# Substitutions in a minibinder for a Xanthomonadales DUF4440 protein

The target is a DUF4440 domain-containing protein from Xanthomonadales.

Target sequence: MSLIILERITVMNLSKQQGEIERLENEFWKSIMDGAPEVATAMLTEPAVMVSGHGANKFDHAAYTRMAKDGRYKLTAYEISGMDVVFPRDDVAVASYHVNQKFEQNGKPIEMEVYDTSTWVKLDDRWRCVMHTESAAAPGH

Starting binder: SEEKLREAEGRHYSQAPWLALGLAQQAQDRKKERGDFGPLTDEEAEAVFDYVDREIERRIAEELQ

Co-folded model of the target and the binder:
Amino acid sequence: MSLIILERITVMNLSKQQGEIERLENEFWKSIMDGAPEVATAMLTEPAVMVSGHGANKFDHAAYTRMAKDGRYKLTAYEISGMDVVFPRDDVAVASYHVNQKFEQNGKPIEMEVYDTSTWVKLDDRWRCVMHTESAAAPGH
Amino acid sequence: SEEKLREAEGRHYSQAPWLALGLAQQAQDRKKERGDFGPLTDEEAEAVFDYVDREIERRIAEELQ
Repeated sequence: MSLIILERITVMNLSKQQGEIERLENEFWKSIMDGAPEVATAMLTEPAVMVSGHGANKFDHAAYTRMAKDGRYKLTAYEISGMDVVFPRDDVAVASYHVNQKFEQNGKPIEMEVYDTSTWVKLDDRWRCVMHTESAAAPGH
Repeated sequence: SEEKLREAEGRHYSQAPWLALGLAQQAQDRKKERGDFGPLTDEEAEAVFDYVDREIERRIAEELQ
């Protein structure tokens, strides 16, 4: 078997899997903006983990869905850039990326750049996110 | 300054939904420990979001001192 053929098959598989993770990340972000938490929970393990500058929090789908019903914090725009995906195993993906986001807090517009990661595992032939992290870029860092 | 306030508001409020999620989970867990397996009521969820707003404002003030 040709090494060139094996290399091309490997590149196509990695590119296909990276494209799938990129699609899922965008679907998750869109679901937040659309107020469609059922789209997000279909992509989450239970429990899942969220980490931010305010803490590390394990959560179930019920808590996620209840939080999503509230209009107090509403994502109004996002732009994902610089996404990189590594596959330490065929069934594990780690994405990292930058987001320029806009949201409203009680009608007050807020704009912020963040750096995010997501850890995905493939369970029953479906990618599910286990952990998402978000770090606000601090001035002077 | 107003610029520093705006930047601090952005950093802290952009992550407020994630803090609210964690506190909502904690509130659900406490309900279950008391034998209450129902979902968070609107009053319970509002209390979580009210606390988050106060906490975010406290952290902004602390950063700017």

The structures here are computed models, so every effect on binding is a prediction, not a measurement.

## Step 1: Q25N

Judged against the starting design, the Q25N variant's predicted hold on the target is far looser. In the binder's first helix, Q25 rests against target F59 and A63 and hydrogen-bonds to the backbone of D60. Asparagine, one carbon shorter, keeps F59 but loses A63 and bonds to the K58 backbone instead. The position probably needs the longer reach, so Q25 stays.

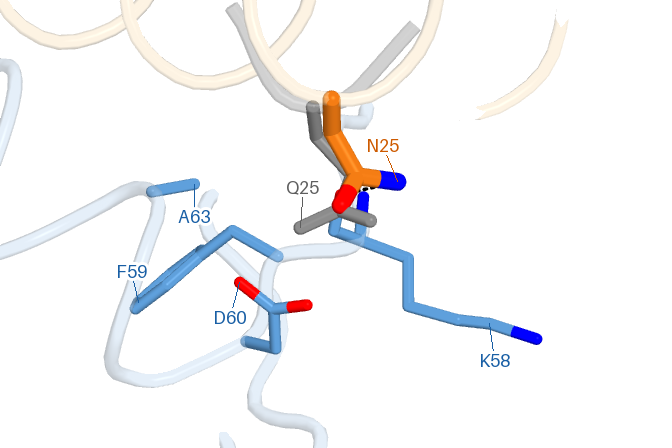
Q25N beside target K58, F59, D60 and A63, with the old side chain gray, the new one orange and target residues blue. Throughout, dashed lines are the polar contacts of just the one model drawn; only those that persist from model to model count as bonds in the text.

## Step 2: L19F

What L19F produces in the model is tighter binding. Both side chains sit in the first helix and lie against target H54, so no new partner explains the gain. A flat aromatic ring may simply cover the histidine better. L19F is carried forward.

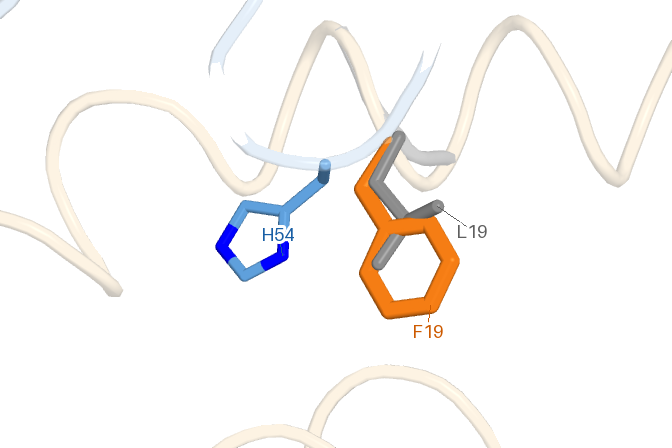
L19F next to target H54.

## Step 3: F49R

With F49R, the binder is predicted to bind far more loosely than the best design so far. F49, in the second helix, contacts target M67, D70, R72 and Y73. Arginine forms a salt bridge with D70, but gives up M67 and Y73 and brings positive charge close to R72. Binder Q25 and Q28 also lose contact with target A63. The salt bridge apparently cannot replace the ring's packing.

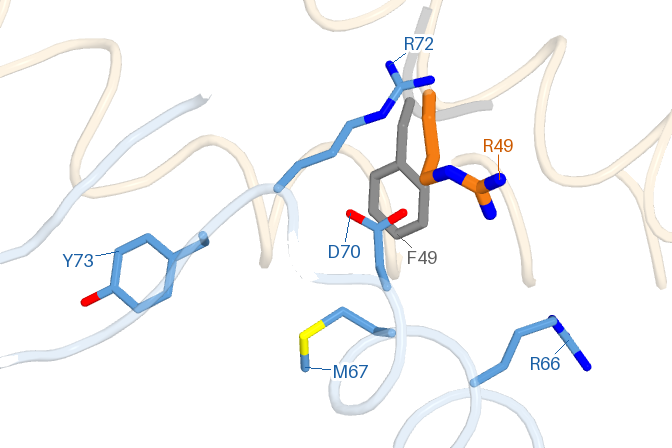
F49R among target R66, M67, D70, R72 and Y73.

## Step 4: W18D

At first pass, W18D seems binding-neutral in the model. W18, in the first helix, touches target M50 and S52 and hydrogen-bonds to E134. Aspartate keeps the first two partners but trades the bond for a like charge near E134. That looks unfavorable, and the contacts do not explain why it is tolerated. W18 stays.

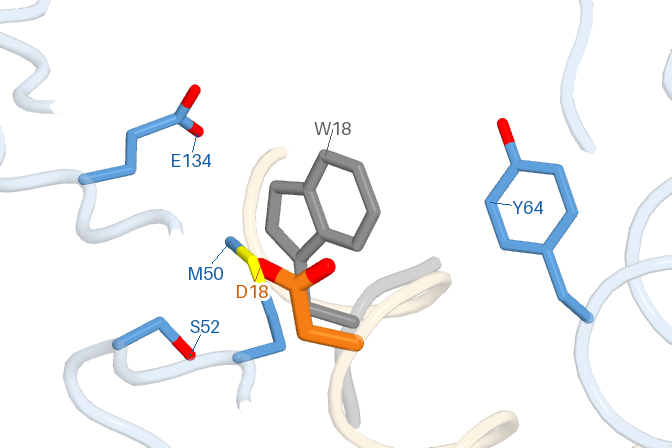
W18D with target M50, S52, Y64 and E134.

## Step 5: L21Y

Predicted affinity after L21Y is reduced. From the first helix, L21 nestles against target F59, A63, Y64 and M67. Tyrosine adds M50 and A68 but leaves A63, as does binder Q25, and binder K32 loses its salt bridge to target D60. The larger ring probably shifts the helix out of a snug fit.

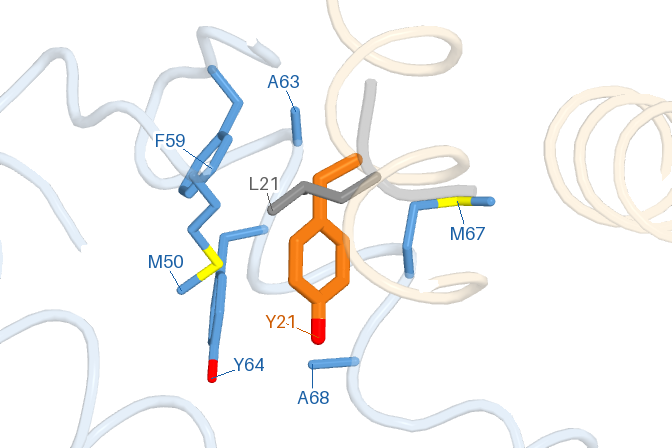
L21Y among target M50, F59, A63, Y64, M67 and A68.

## Step 6: D53I

Next to the best design so far, D53I has a modeled grip that is neither firmer nor looser. D53, in the second helix, makes a salt bridge with target R72 and a hydrogen bond to Y73. Isoleucine can make neither and only grazes the target, which suggests these bonds contribute little net benefit. D53 stays.

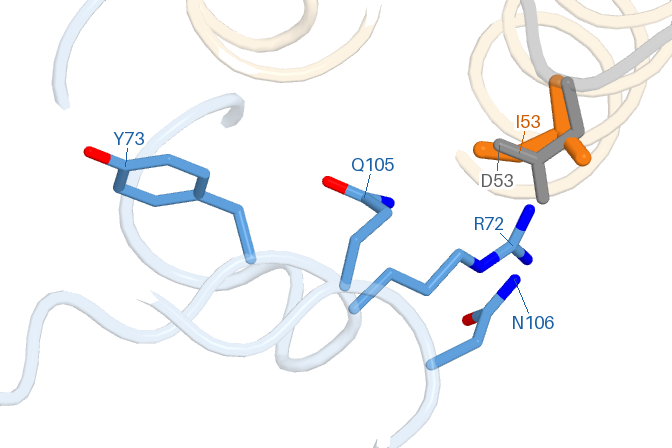
D53I near target R72, Y73, Q105 and N106.

## Step 7: R59L

R59L leaves predicted binding essentially unaltered. Late in the second helix, R59 hydrogen-bonds to target H54, which leucine hardly reaches. The bond appears dispensable, though small contact changes around target R66 and M67 could mask a cost. R59 stays.

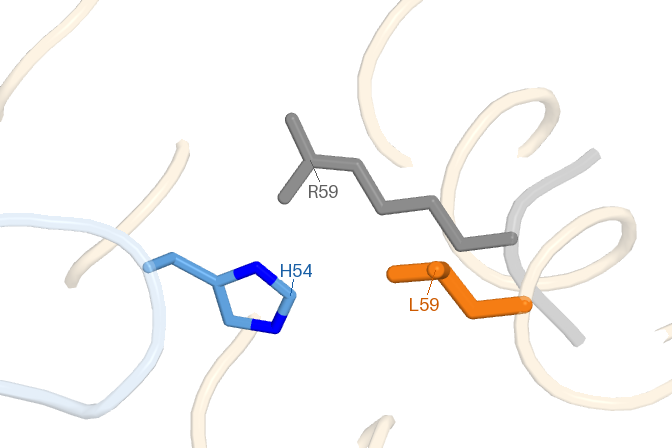
R59L next to target H54.

## Step 8: D53E

The D53E variant is expected to bind about as tightly as the best design so far. Glutamate keeps the salt bridge to target R72 and swaps the Y73 hydrogen bond for bonds to Q105 and N106. With isoleucine also tolerated, this position seems undemanding, and the substitution is not kept.

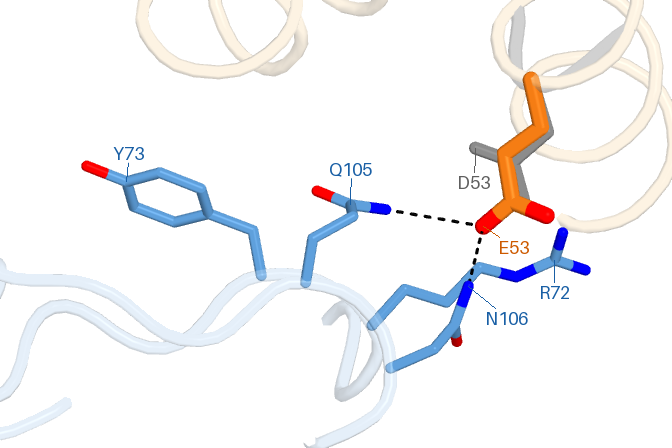
D53E near target R72, Y73, Q105 and N106.

## Step 9: E46D

E46D seems to make no difference to computed binding. In the second helix, E46 only brushes target R72, whereas aspartate forms a salt bridge with it. That arginine already has acidic partners on the binder, so another may add little. E46 stays.

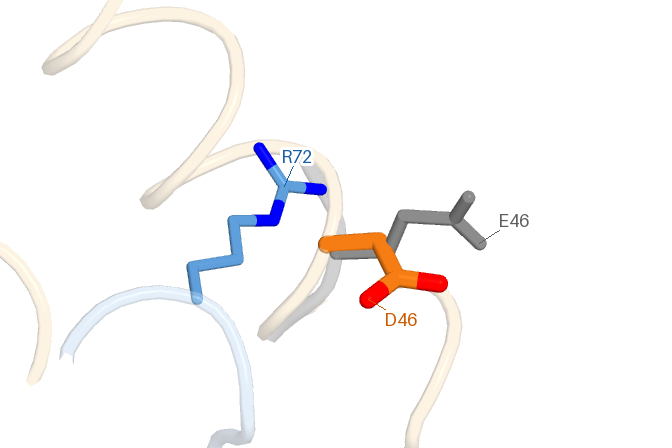
E46D next to target R72.

## Step 10: F49Y

Modeled affinity after F49Y is about unchanged. Tyrosine preserves the contacts with target M67, D70, R72 and Y73 and adds a hydrogen bond to the M67 backbone. Taken with F49R, this suggests that the aromatic ring matters and the hydroxyl is optional. F49 stays.

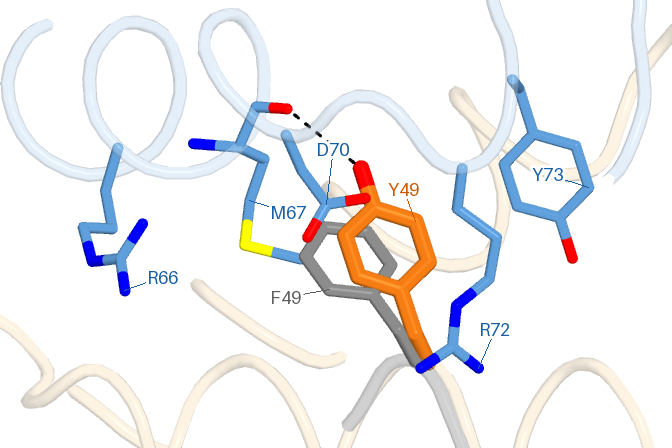
F49Y among target R66, M67, D70, R72 and Y73.

## Step 11: E9Q

The E9Q variant's predicted hold matches that of the best design so far. E9, early in the first helix, pairs with target K108, while neutral glutamine only skims K108 and I110. Exposed salt bridges compete with water, which may be why losing this one costs so little. E9 stays.

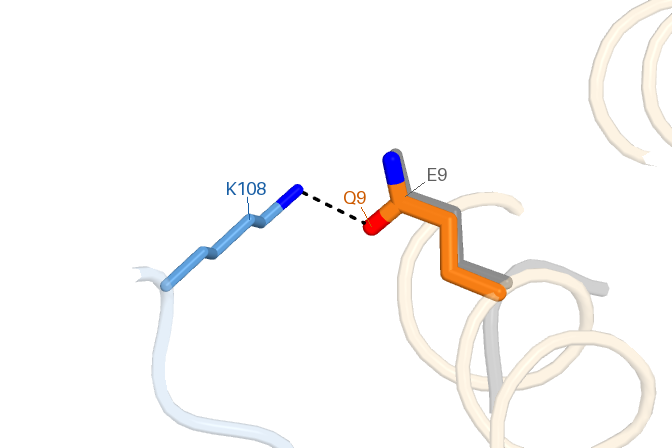
E9Q next to target K108.

## Step 12: Q28K

Q28K produces much weaker predicted binding. Q28, in the first helix, lies against target A62 and A63 and hydrogen-bonds to D60 and the A63 backbone. Lysine replaces all this with a salt bridge to D60, while binder K32 loses its own bridge there and Q25 leaves A63. The compact, neutral amide seems to seat the helix much better.

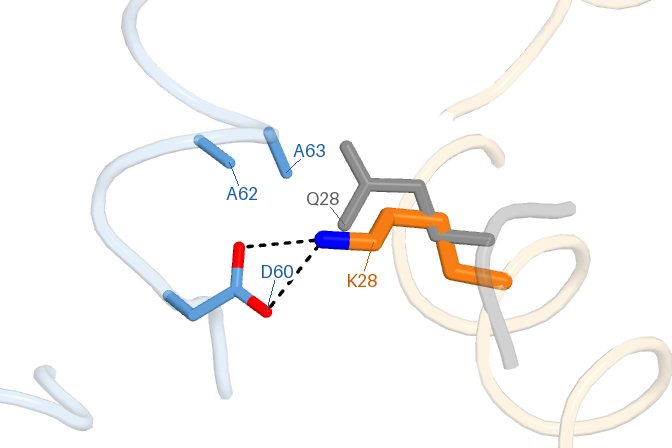
Q28K with target D60, A62 and A63.

## Step 13: P17K

P17K makes a binder expected to hold tighter than the best design so far. P17, within the first helix, touches target Y73. Lysine keeps that contact, adds a hydrogen bond to Y73 and reaches M67. It also restores the backbone NH that proline lacks, so either the contacts or a more regular helix could be responsible. P17K is carried forward.

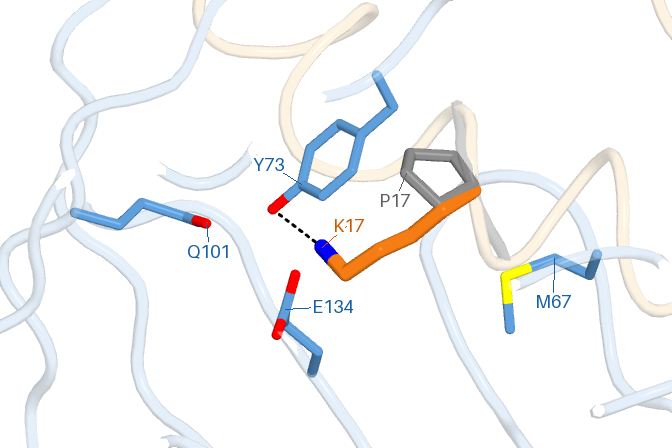
P17K with target M67, Y73, Q101 and E134.

## Step 14: A24I

A24I appears to help binding in the model. A24, in the first helix, is too small to do more than graze target A63. Isoleucine fits against A63, R66 and M67, probably filling a gap with hydrophobic surface. A24I is carried forward.

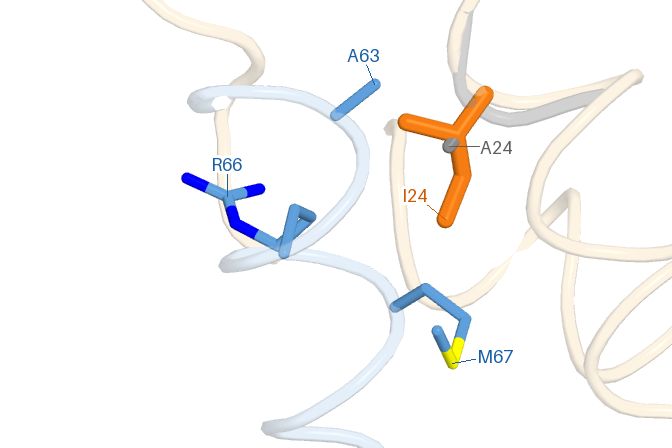
A24I against target A63, R66 and M67.

## Step 15: K17S

Predicted affinity after K17S is about the same. Serine still touches target M67 but lets go of Y73, which binder Y13 and A16 now contact. Lysine's charge and length thus look unnecessary, and the earlier gain more likely comes from removing proline or touching M67. K17 stays.

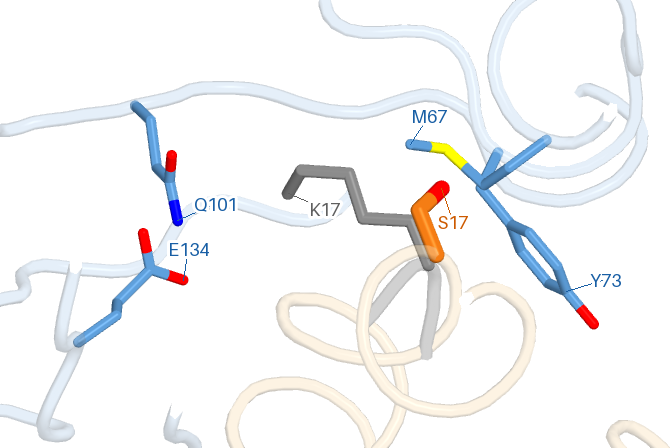
K17S with target M67, Y73, Q101 and E134.

## Step 16: Q25Y

Judged against the best design so far, Q25Y binds neither more nor less firmly in the model. Tyrosine loses the hydrogen bond to the target's D60 backbone but spreads over K58, F59, D60 and A63. Like glutamine, and unlike asparagine, it reaches D60 and A63, so reach may matter more than that bond. Q25 stays.

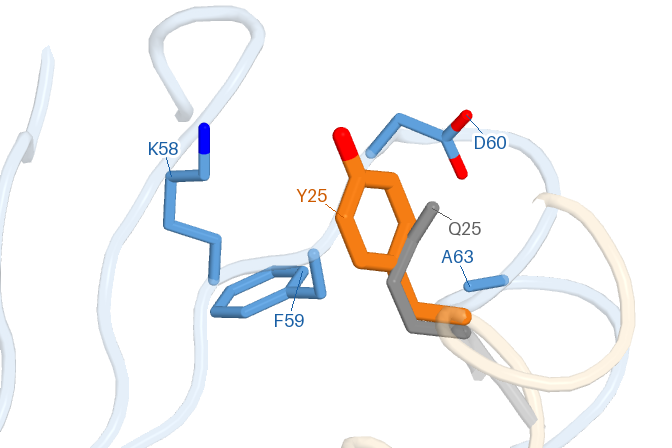
Q25Y beside target K58, F59, D60 and A63.

## What the predictions favor

The best design overall is P17K+L19F+A24I, predicted to bind far better than the starting design, with a confidently modeled interface.

Final binder: SEEKLREAEGRHYSQAKWFALGLIQQAQDRKKERGDFGPLTDEEAEAVFDYVDREIERRIAEELQ

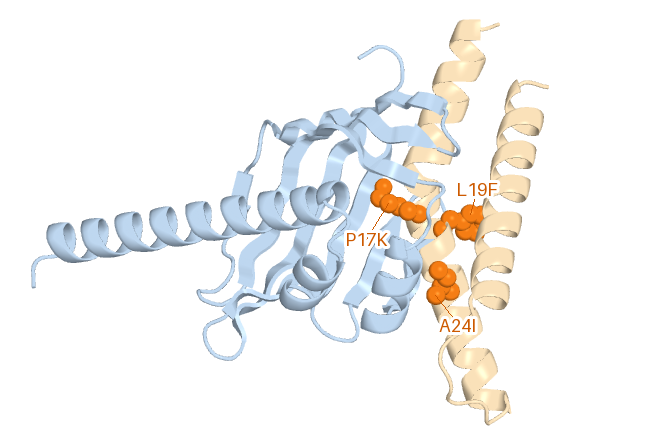
The final complex, with the target pale blue, the binder pale orange and the side chains that differ from the start as orange spheres.

The predictions favor close packing on the target patch formed by F59, A63, Y64 and M67. On the binder, that means leucine at 21, a larger hydrophobe such as isoleucine at 24, a long enough side chain (glutamine or tyrosine) at 25, and glutamine at 28. Every substitution predicted to weaken binding also breaks the contact between binder position 25 and target A63.

Aromatic rings are favored at binder position 19, against target H54, and at 49, beside target M67 and R72. Position 17 appears to do better without proline, with lysine and serine serving about equally. Binder positions 9, 18, 46, 53 and 59 tolerate the substitutions tried, and adding or removing a salt bridge there has little predicted effect.

The models argue against shortening Q25 to asparagine, enlarging L21 to tyrosine, or giving up the packing of Q28 or F49 for a positive charge and a salt bridge.